An arginine stands out on the helical surface of this target, an SLH domain-containing protein from Bacillota. It offers a positive charge amid tyrosines, leucines and a tryptophan.

The target's sequence is: MTREQMAVLLYRYAGYQMADTIDRAPLDSFPDSSKVSDWAYEAMSWAVAQGILTGSANGTVIMLNPTGSATRAELATVLMRYQER

The starting design, a 92-residue minibinder, is: QEEISDEEFAKAILSLVDITIDLLKKANKSKKNKLRFAKLFIQAKNIYSFIVSEKKKEKSEKYKKYYRKLLDKLEDALDELEDDYEEAEASQ

This is the structural model for those sequences.
């Protein structure tokens, strides 16, 4: 599962639970924001705003890495956060 | 292209199910993780309902059958852990 696929999954799940899905963070400050798929852009912006997705370090630069593999640790952290109200 | 493909979303759901089951079983092994286990069990039930909702929207019989298999996998895990959930909740 890619990081942008994970964002879409969590965005739909949040919408299903009637959670707030309005938050957006600007993604244009990330050097690789153009690599975010059109179908994932809204969900990625939401996930960054919610702190669900944090930037991935690549040397001294923080990247979105949208096509990179989502780690099991990232998904586990997000699921634990969804327990909180 | 405004929508994730059926194939990509189905792969994401599989990962969600597998990680949820793994987290449940790991939390259940530790007595000091009883609160975490109980919360994860409830979230897993919510995830089950979410996947049922997504399956209803699916028009492809191939993906409906795929989602049914994932739901069965999650249900089996929840059934195996239900007594432990009741014990963990009672200890809160």
């Amino acid at each position: 599962m890619t990081r942008e696929q994970m964002a879409v999954l969590l965005y739909r799940y949040a919408g299903y639970q009637m959670a707030d899905t309005i938050d957006r963070a600007p993604l244009d400050s990330f050097p690789d924001s153009s690599k975010v798929s059109d179908w994932a852009y809204e969900a990625m912006s939401w996930a960054v705003a919610q702190g669900i997705l944090t930037g991935s370090a690549n040397g001294t630069v923080i990247m979105l890495n949208p096509t990179g593999s989502a780690t099991r640790a990232e998904l586990a952290t997000v699921l634990m956060r969804y327990q909180e109200r | 292209q405004e929508e994730i493909s059926d194939e990509e979303f189905a792969k994401a759901i599989l990962s969600l199910v597998d990680i949820t089951i793994d987290l449940l079983k790991k939390a259940n092994k530790s007595k000091k993780n009883k609160l975490r286990f109980a919360k994860l069990f409830i979230q897993a039930k919510n995830i089950y309902s979410f996947i049922v909702s997504e399956k209803k929207k699916e028009k492809s019989e191939k993906y409906k059958k795929y989602y049914r298999k994932l739901l069965d996998k999650l249900e089996d895990a929840l059934d195996e852990l239900e007594d432990d959930y009741e014990e963990a909740e009672a200890s809160q």

Every structure and binding effect here is computed, and none is measured. The arginine is the target's R12, and the binder meets the surrounding site with an N-terminal loop and two helices. Each variant is built on and compared with the template, the best design up to that point, and its edits are dropped unless it becomes the new template.

The binder's A12, in the first helix, rests against the target's M1 and L9. Is A12→V bad news for predicted binding? No, it's neutral news. Valine adds the target's Q5 to those neighbors, but several hydrophobic contacts nearby fade, so gains and losses may cancel.

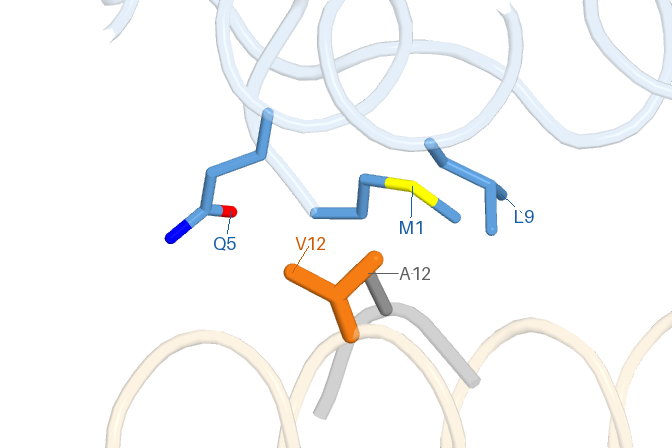
A12→V beside the target's M1, Q5 and L9, with the old side chain in gray, the new one in orange and target residues in blue. Throughout, dashed lines are the polar contacts of just the one model drawn; only those that persist from model to model count as bonds in the text.

One turn earlier, the binder's E8 leans on the target's Q5, while A12 again has the target's M1 and L9. E8→Y + A12→D: keep or toss? Either, as predicted binding hardly moves, and the template stays. Tyrosine only grazes Q5, and aspartate retains M1 but lets go of L9. The binder's Q43 gains a hydrogen bond to the target's Y13, which may compensate.

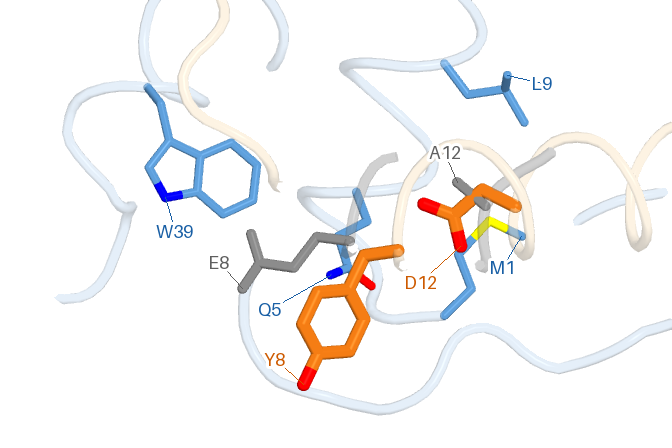
E8→Y + A12→D with the target's M1, Q5, L9 and W39.

Farther along the first helix, the binder's I19 touches the target's R72 and L75. Is binding preserved in the I19→V variant? Preserved and improved, in the model, so this becomes the template. Valine keeps both partners and adds the target's A76, while the binder's L23 reaches the target's M80. Trimming a methyl group probably lets the helix settle more snugly.

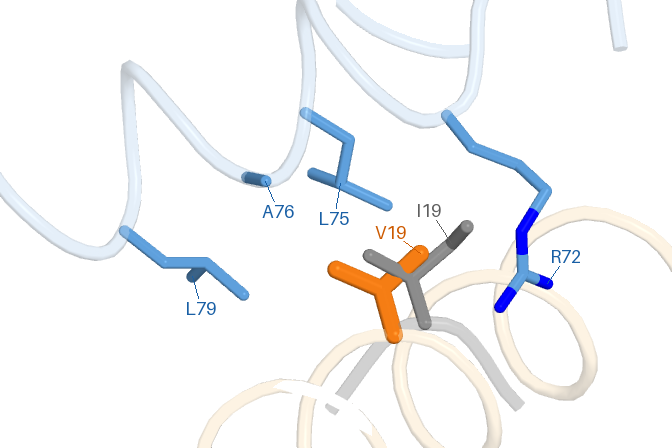
I19→V among the target's R72, L75, A76 and L79.

In the second helix, the binder's E54 forms a salt bridge with the target's R12. Does E54→R spell trouble? No, predicted binding rises, and the edit joins the template. The salt bridge gives way to two positive charges close together, which cannot explain the gain. A new hydrogen bond from the binder's S49 to the target's Y16 may contribute, but the cause remains unclear.

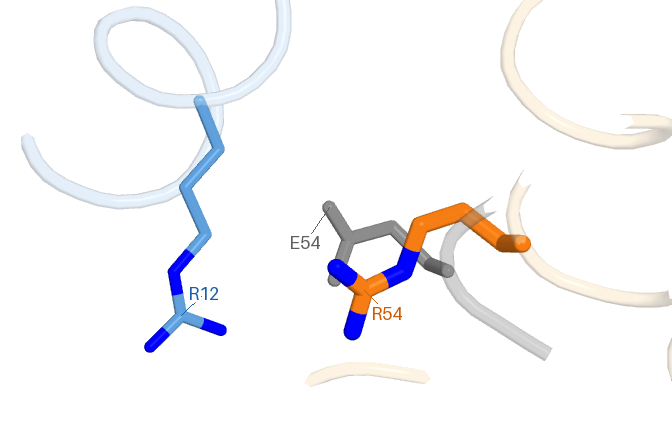
E54→R next to the target's R12.

The binder's Q43, also in the second helix, lies against the target's Y13 and hydrogen-bonds to it. Keep or toss Q43→F? Toss; predicted binding worsens. Phenylalanine touches more of the target, spanning Y13, L79, Y82 and Q83, but it cannot make that hydrogen bond, and the one between the binder's S49 and the target's Y16 goes too. Broader contact apparently fails to repay the polar losses.

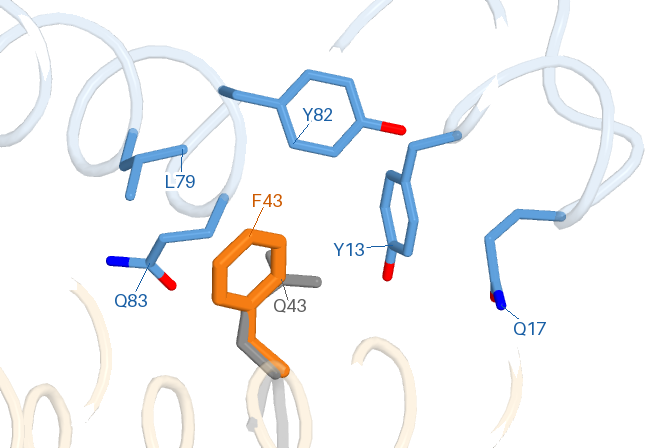
Q43→F with the target's Y13, Q17, L79, Y82 and Q83.

A turn away, the binder's N46 also touches the target's Y13. Does binding survive intact in the N46→V variant? No, the prediction is that it's reduced. Valine keeps Y13 and reaches the target's Q17, but the binder's Q43 loses its hold on Y13, hydrogen bond included. Asparagine may help by keeping its neighbor in place.

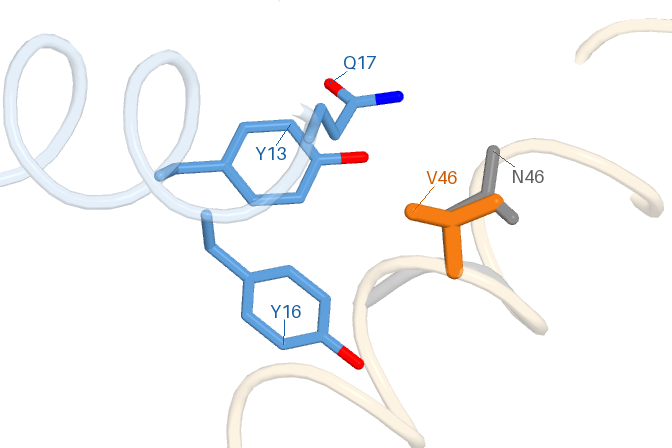
N46→V near the target's Y13, Y16 and Q17.

The binder's I4, in the N-terminal loop, nestles against the target's Q5 and W39, and its E8 currently hydrogen-bonds to that same Q5. Is I4→H + E8→T bad news? Yes, modelled binding suffers. Histidine keeps both contacts and adds a hydrogen bond to the target's R12, while threonine touches Q5 without bonding to it. The cost could lie in a less hydrophobic loop, the lost bond, or both.

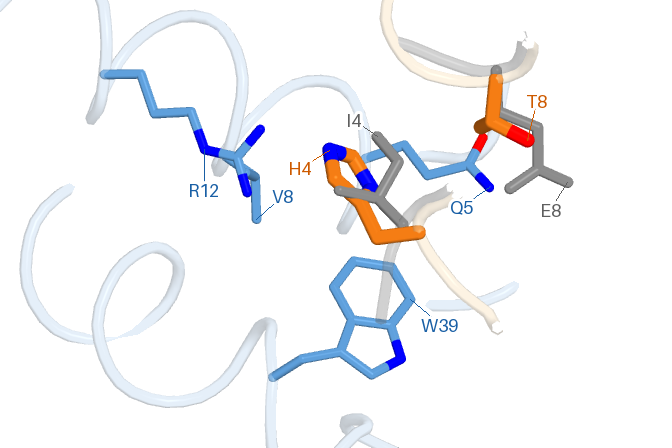
I4→H + E8→T with the target's Q5, V8, R12 and W39.

The binder's L40, in the second helix, meets the target's M80. L40→W: worth keeping? No, binding is expected to worsen. Tryptophan spreads across the target's L79, M80 and Q83, yet the binder's R36 leaves M80 and its distant A12 leaves the target's M1. The large ring may tilt the whole binder.

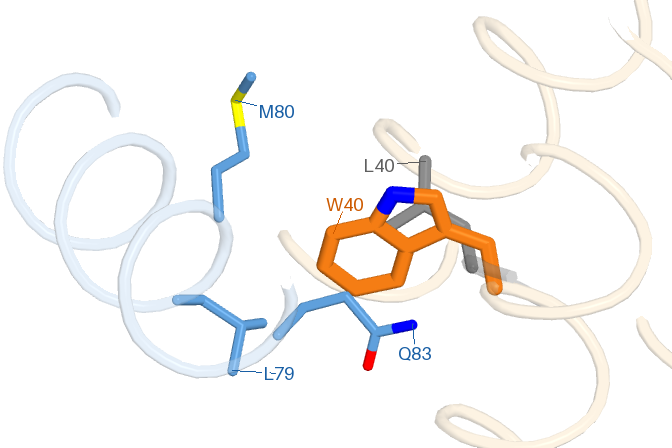
L40→W against the target's L79, M80 and Q83.

The binder's E3, in the loop, lies on the target's W39, and its T20, in the first helix, just brushes the target's L79. Is binding preserved with E3→D + T20→A? It is, and the model has it improving, so both edits enter the template. Aspartate trades W39 for a salt bridge with the target's R12, and the binder's F9 gains the target's V8. Alanine stays as marginal as threonine was. The bridge is the likelier cause, though the pair alone cannot prove it.

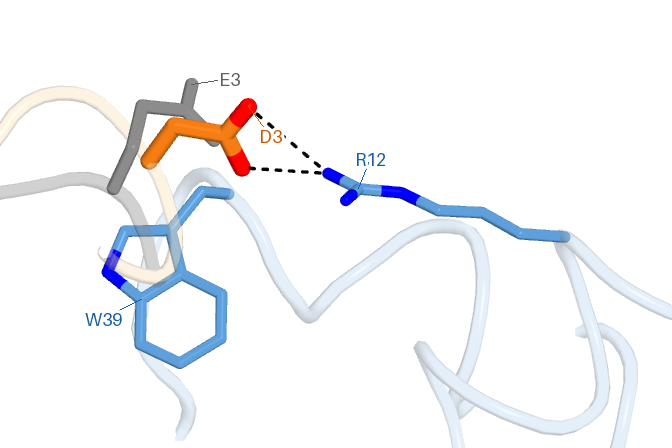
E3→D with the target's R12 and W39.

In this template, the binder's E8 rests on the target's Q5. Frankly, does E8→L hurt? Yes, predicted binding suffers badly. Leucine scarcely reaches Q5, and the binder's A12 slips off the target's M1. A hydrophobic side chain may be a poor partner for the glutamine's amide, although tyrosine was tolerated here in an earlier pair.

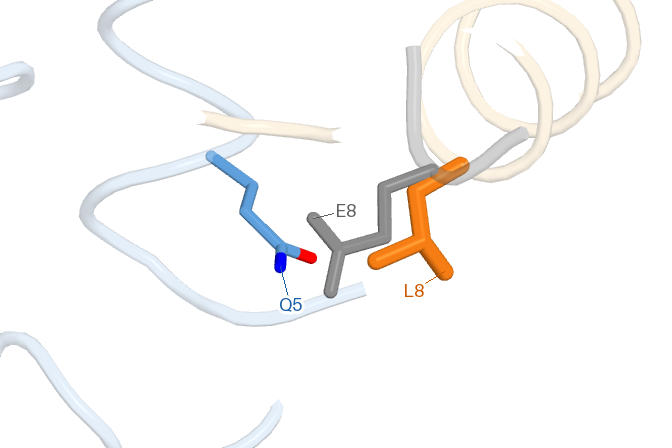
E8→L beside the target's Q5.

Starting again from the binder's E8 and its contact with the target's Q5, do we keep or toss E8→D? Either would do, since predicted binding is about the same, and glutamate stays. Aspartate holds the contact and adds a hydrogen bond to Q5. Retaining the carboxylate seems to matter more than its exact reach.

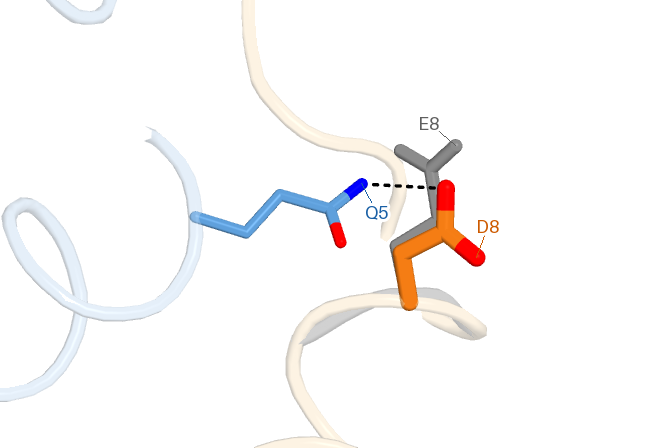
E8→D beside the target's Q5.

The binder's D3 holds the loop's salt bridge to the target's R12. Is binding preserved in the D3→I variant? No, it falls steeply in the model. Isoleucine turns to the target's W39, the bridge vanishes, and the binder's F9 loses the target's V8. A hydrophobic contact with the tryptophan appears to be a poor substitute for the charge pair.

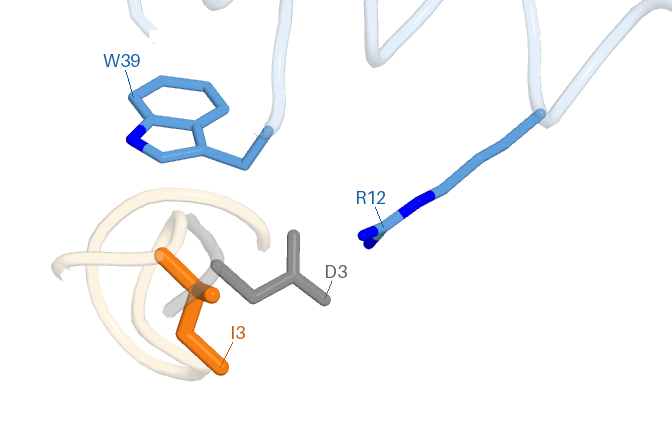
D3→I with the target's R12 and W39.

The binder's A12 still touches the target's M1 and L9, now in a template with several other changes. Is A12→V bad news here? Yes, predicted binding drops sharply. Valine has the same partners as alanine, so the contacts do not account for it. Perhaps this template leaves less room for a branched side chain. An edit that is neutral in one background need not be neutral in another.

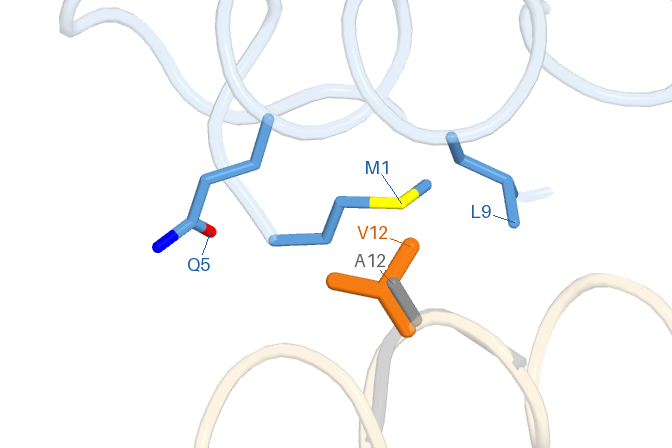
A12→V with the target's M1, Q5 and L9.

Back in the loop, the binder's I4 sits against the target's Q5 and W39. I4→Y: keep or toss? Toss; computed binding weakens. Tyrosine hydrogen-bonds to the backbone of Q5 and touches the target's V8, but it abandons W39. The binder's F9 also loses V8, and its A12 loses the target's M1 and L9, suggesting that the ring displaces the start of the first helix.

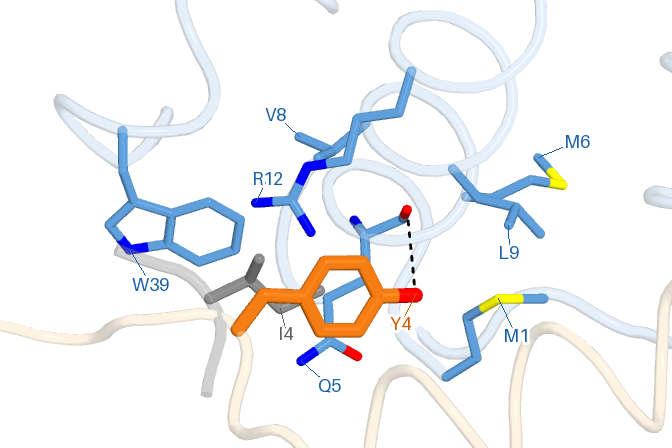
I4→Y among the target's Q5, V8, R12, W39 and neighboring residues.

While the binder's I4 touches the target's Q5 and W39, its S53, in the second helix, touches the target's Y16. Does binding hold up with I4→N + S53→I? No, it is predicted to be greatly reduced. Isoleucine keeps Y16, but asparagine finds no lasting partner. The binder also loses D3's salt bridge to the target's R12 and Q43's hydrogen bond to the target's Y13. An unanchored loop is a plausible cause, though the edit at 53 may share the blame.

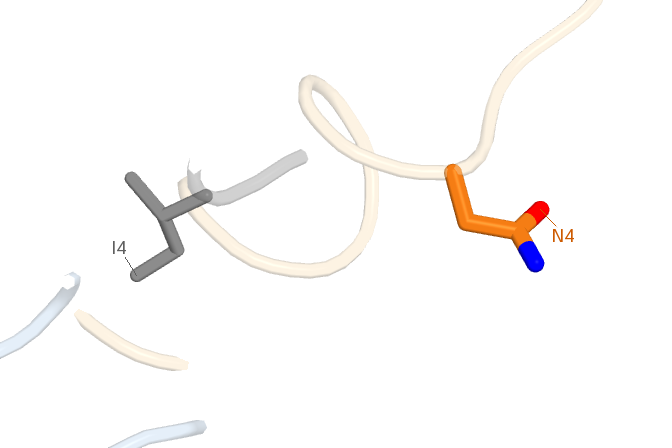
I4→N, with the old binder laid onto the new pose and no target residue near enough to draw.

The binder's A20 only skims the target's L79. Is A20→L a problem? No, the predicted effect is neutral, and alanine stays. Leucine makes no firmer contact with L79, though a few contacts elsewhere lapse. Position 20 seems peripheral, which supports crediting D3 for the gain from E3→D + T20→A.

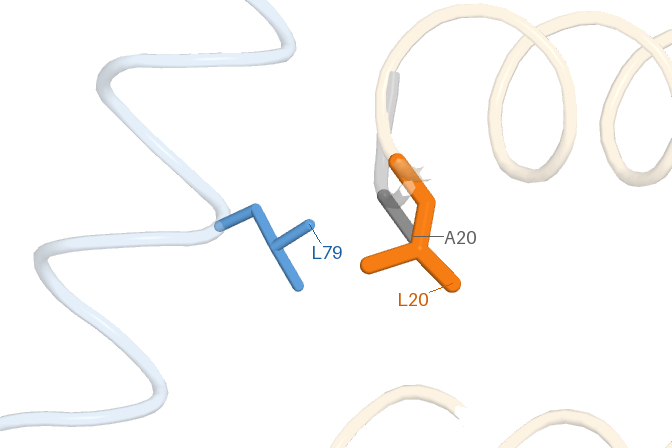
A20→L near the target's L79.

Return to the binder's D3 and its salt bridge with the target's R12. Keep or toss D3→V? Toss; predicted binding worsens. Valine hardly touches the target's W39 and offers R12 no charge, and the binder's F9 again loses the target's V8. Both hydrophobic replacements point to the value of the bridge.

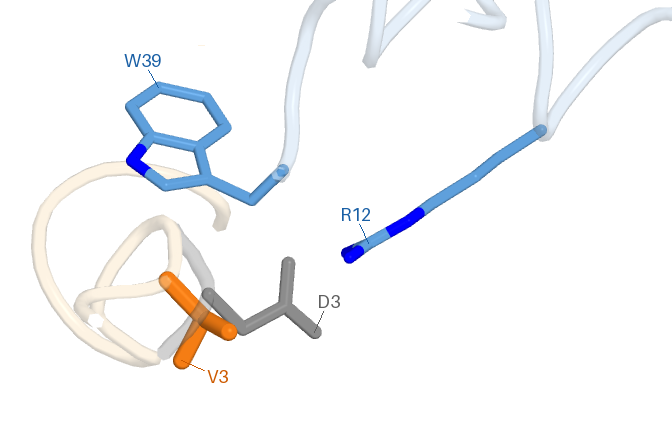
D3→V with the target's R12 and W39.

The binder's E2, in the loop, makes glancing contact with the target's W39, while its F9, in the first helix, covers the target's V8, L9 and R12. Is binding preserved in the E2→I + F9→H variant? No, the model shows a large loss. Isoleucine remains at the fringe. Histidine hydrogen-bonds to R12 but gives up V8, and the binder's Q43 detaches from the target's Y13. The smaller, more polar ring is the likelier culprit, though neither edit is tried alone.

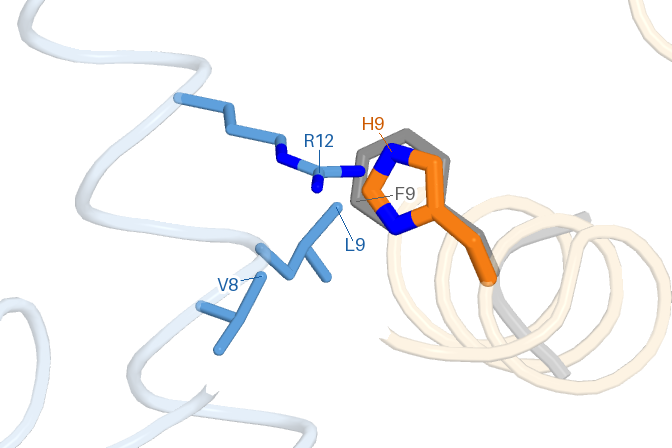
F9→H with the target's V8, L9 and R12.

Take the binder's F9 again, on the target's V8, L9 and R12, together with its E8, on the target's Q5. Is E8→Y + F9→M bad news? Yes, predicted binding suffers heavily. Tyrosine still touches Q5, but methionine misses V8, and the binder's A12 loses the target's M1. A flexible chain may fill this patch less well than a flat ring, although removing the acid at 8 could also be costly.

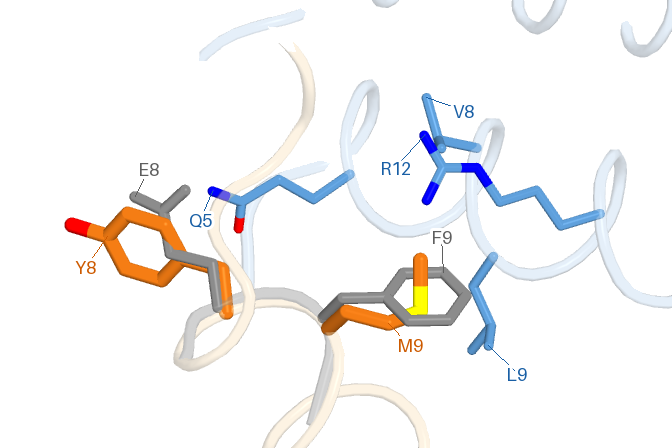
E8→Y + F9→M with the target's Q5, V8, L9 and R12.

The best design overall carries E3→D + I19→V + T20→A + E54→R. It is predicted to bind far better than the starting design, and its modelled interface is a confident one.

Its sequence is: QEDISDEEFAKAILSLVDVAIDLLKKANKSKKNKLRFAKLFIQAKNIYSFIVSRKKKEKSEKYKKYYRKLLDKLEDALDELEDDYEEAEASQ

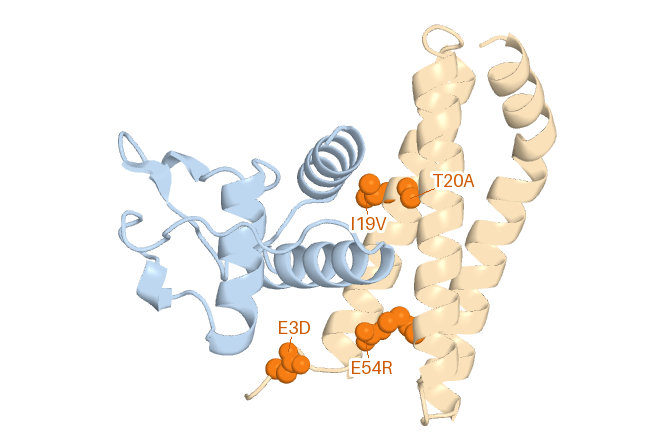
The whole final complex, with the target in pale blue, the binder in pale orange and the side chains that differ from the start as orange spheres.

What does this target want from a binder? In the loop, the predictions favor aspartate at binder position 3, paired with the target's R12, and isoleucine at 4, against the target's Q5 and W39. In the first helix, they favor an acid at 8 and a small alanine at 12. Phenylalanine at 9 covers the target's V8, L9 and R12, though its replacements are tested only in pairs. Valine suits 19, beside the target's L75 and A76, while 20 accepts alanine or leucine. The binder's L16 and L23, never edited, complete this hydrophobic face.

In the second helix, the predictions favor leucine at binder position 40, on the target's M80, and the polar amides Q43 and N46 around the target's Y13. The binder's unedited I47, S49 and F50 add contact across the target's Y13 and Y16. Arginine outperforms glutamate at 54, for reasons the contacts leave open.

The predictions argue against hydrophobic replacements at binder positions 3, 43 and 46, leucine at 8, and extra bulk at 4, 40 or, in the final background, 12. An added contact or hydrogen bond is no assurance of better predicted binding, especially when it unsettles the contacts around it.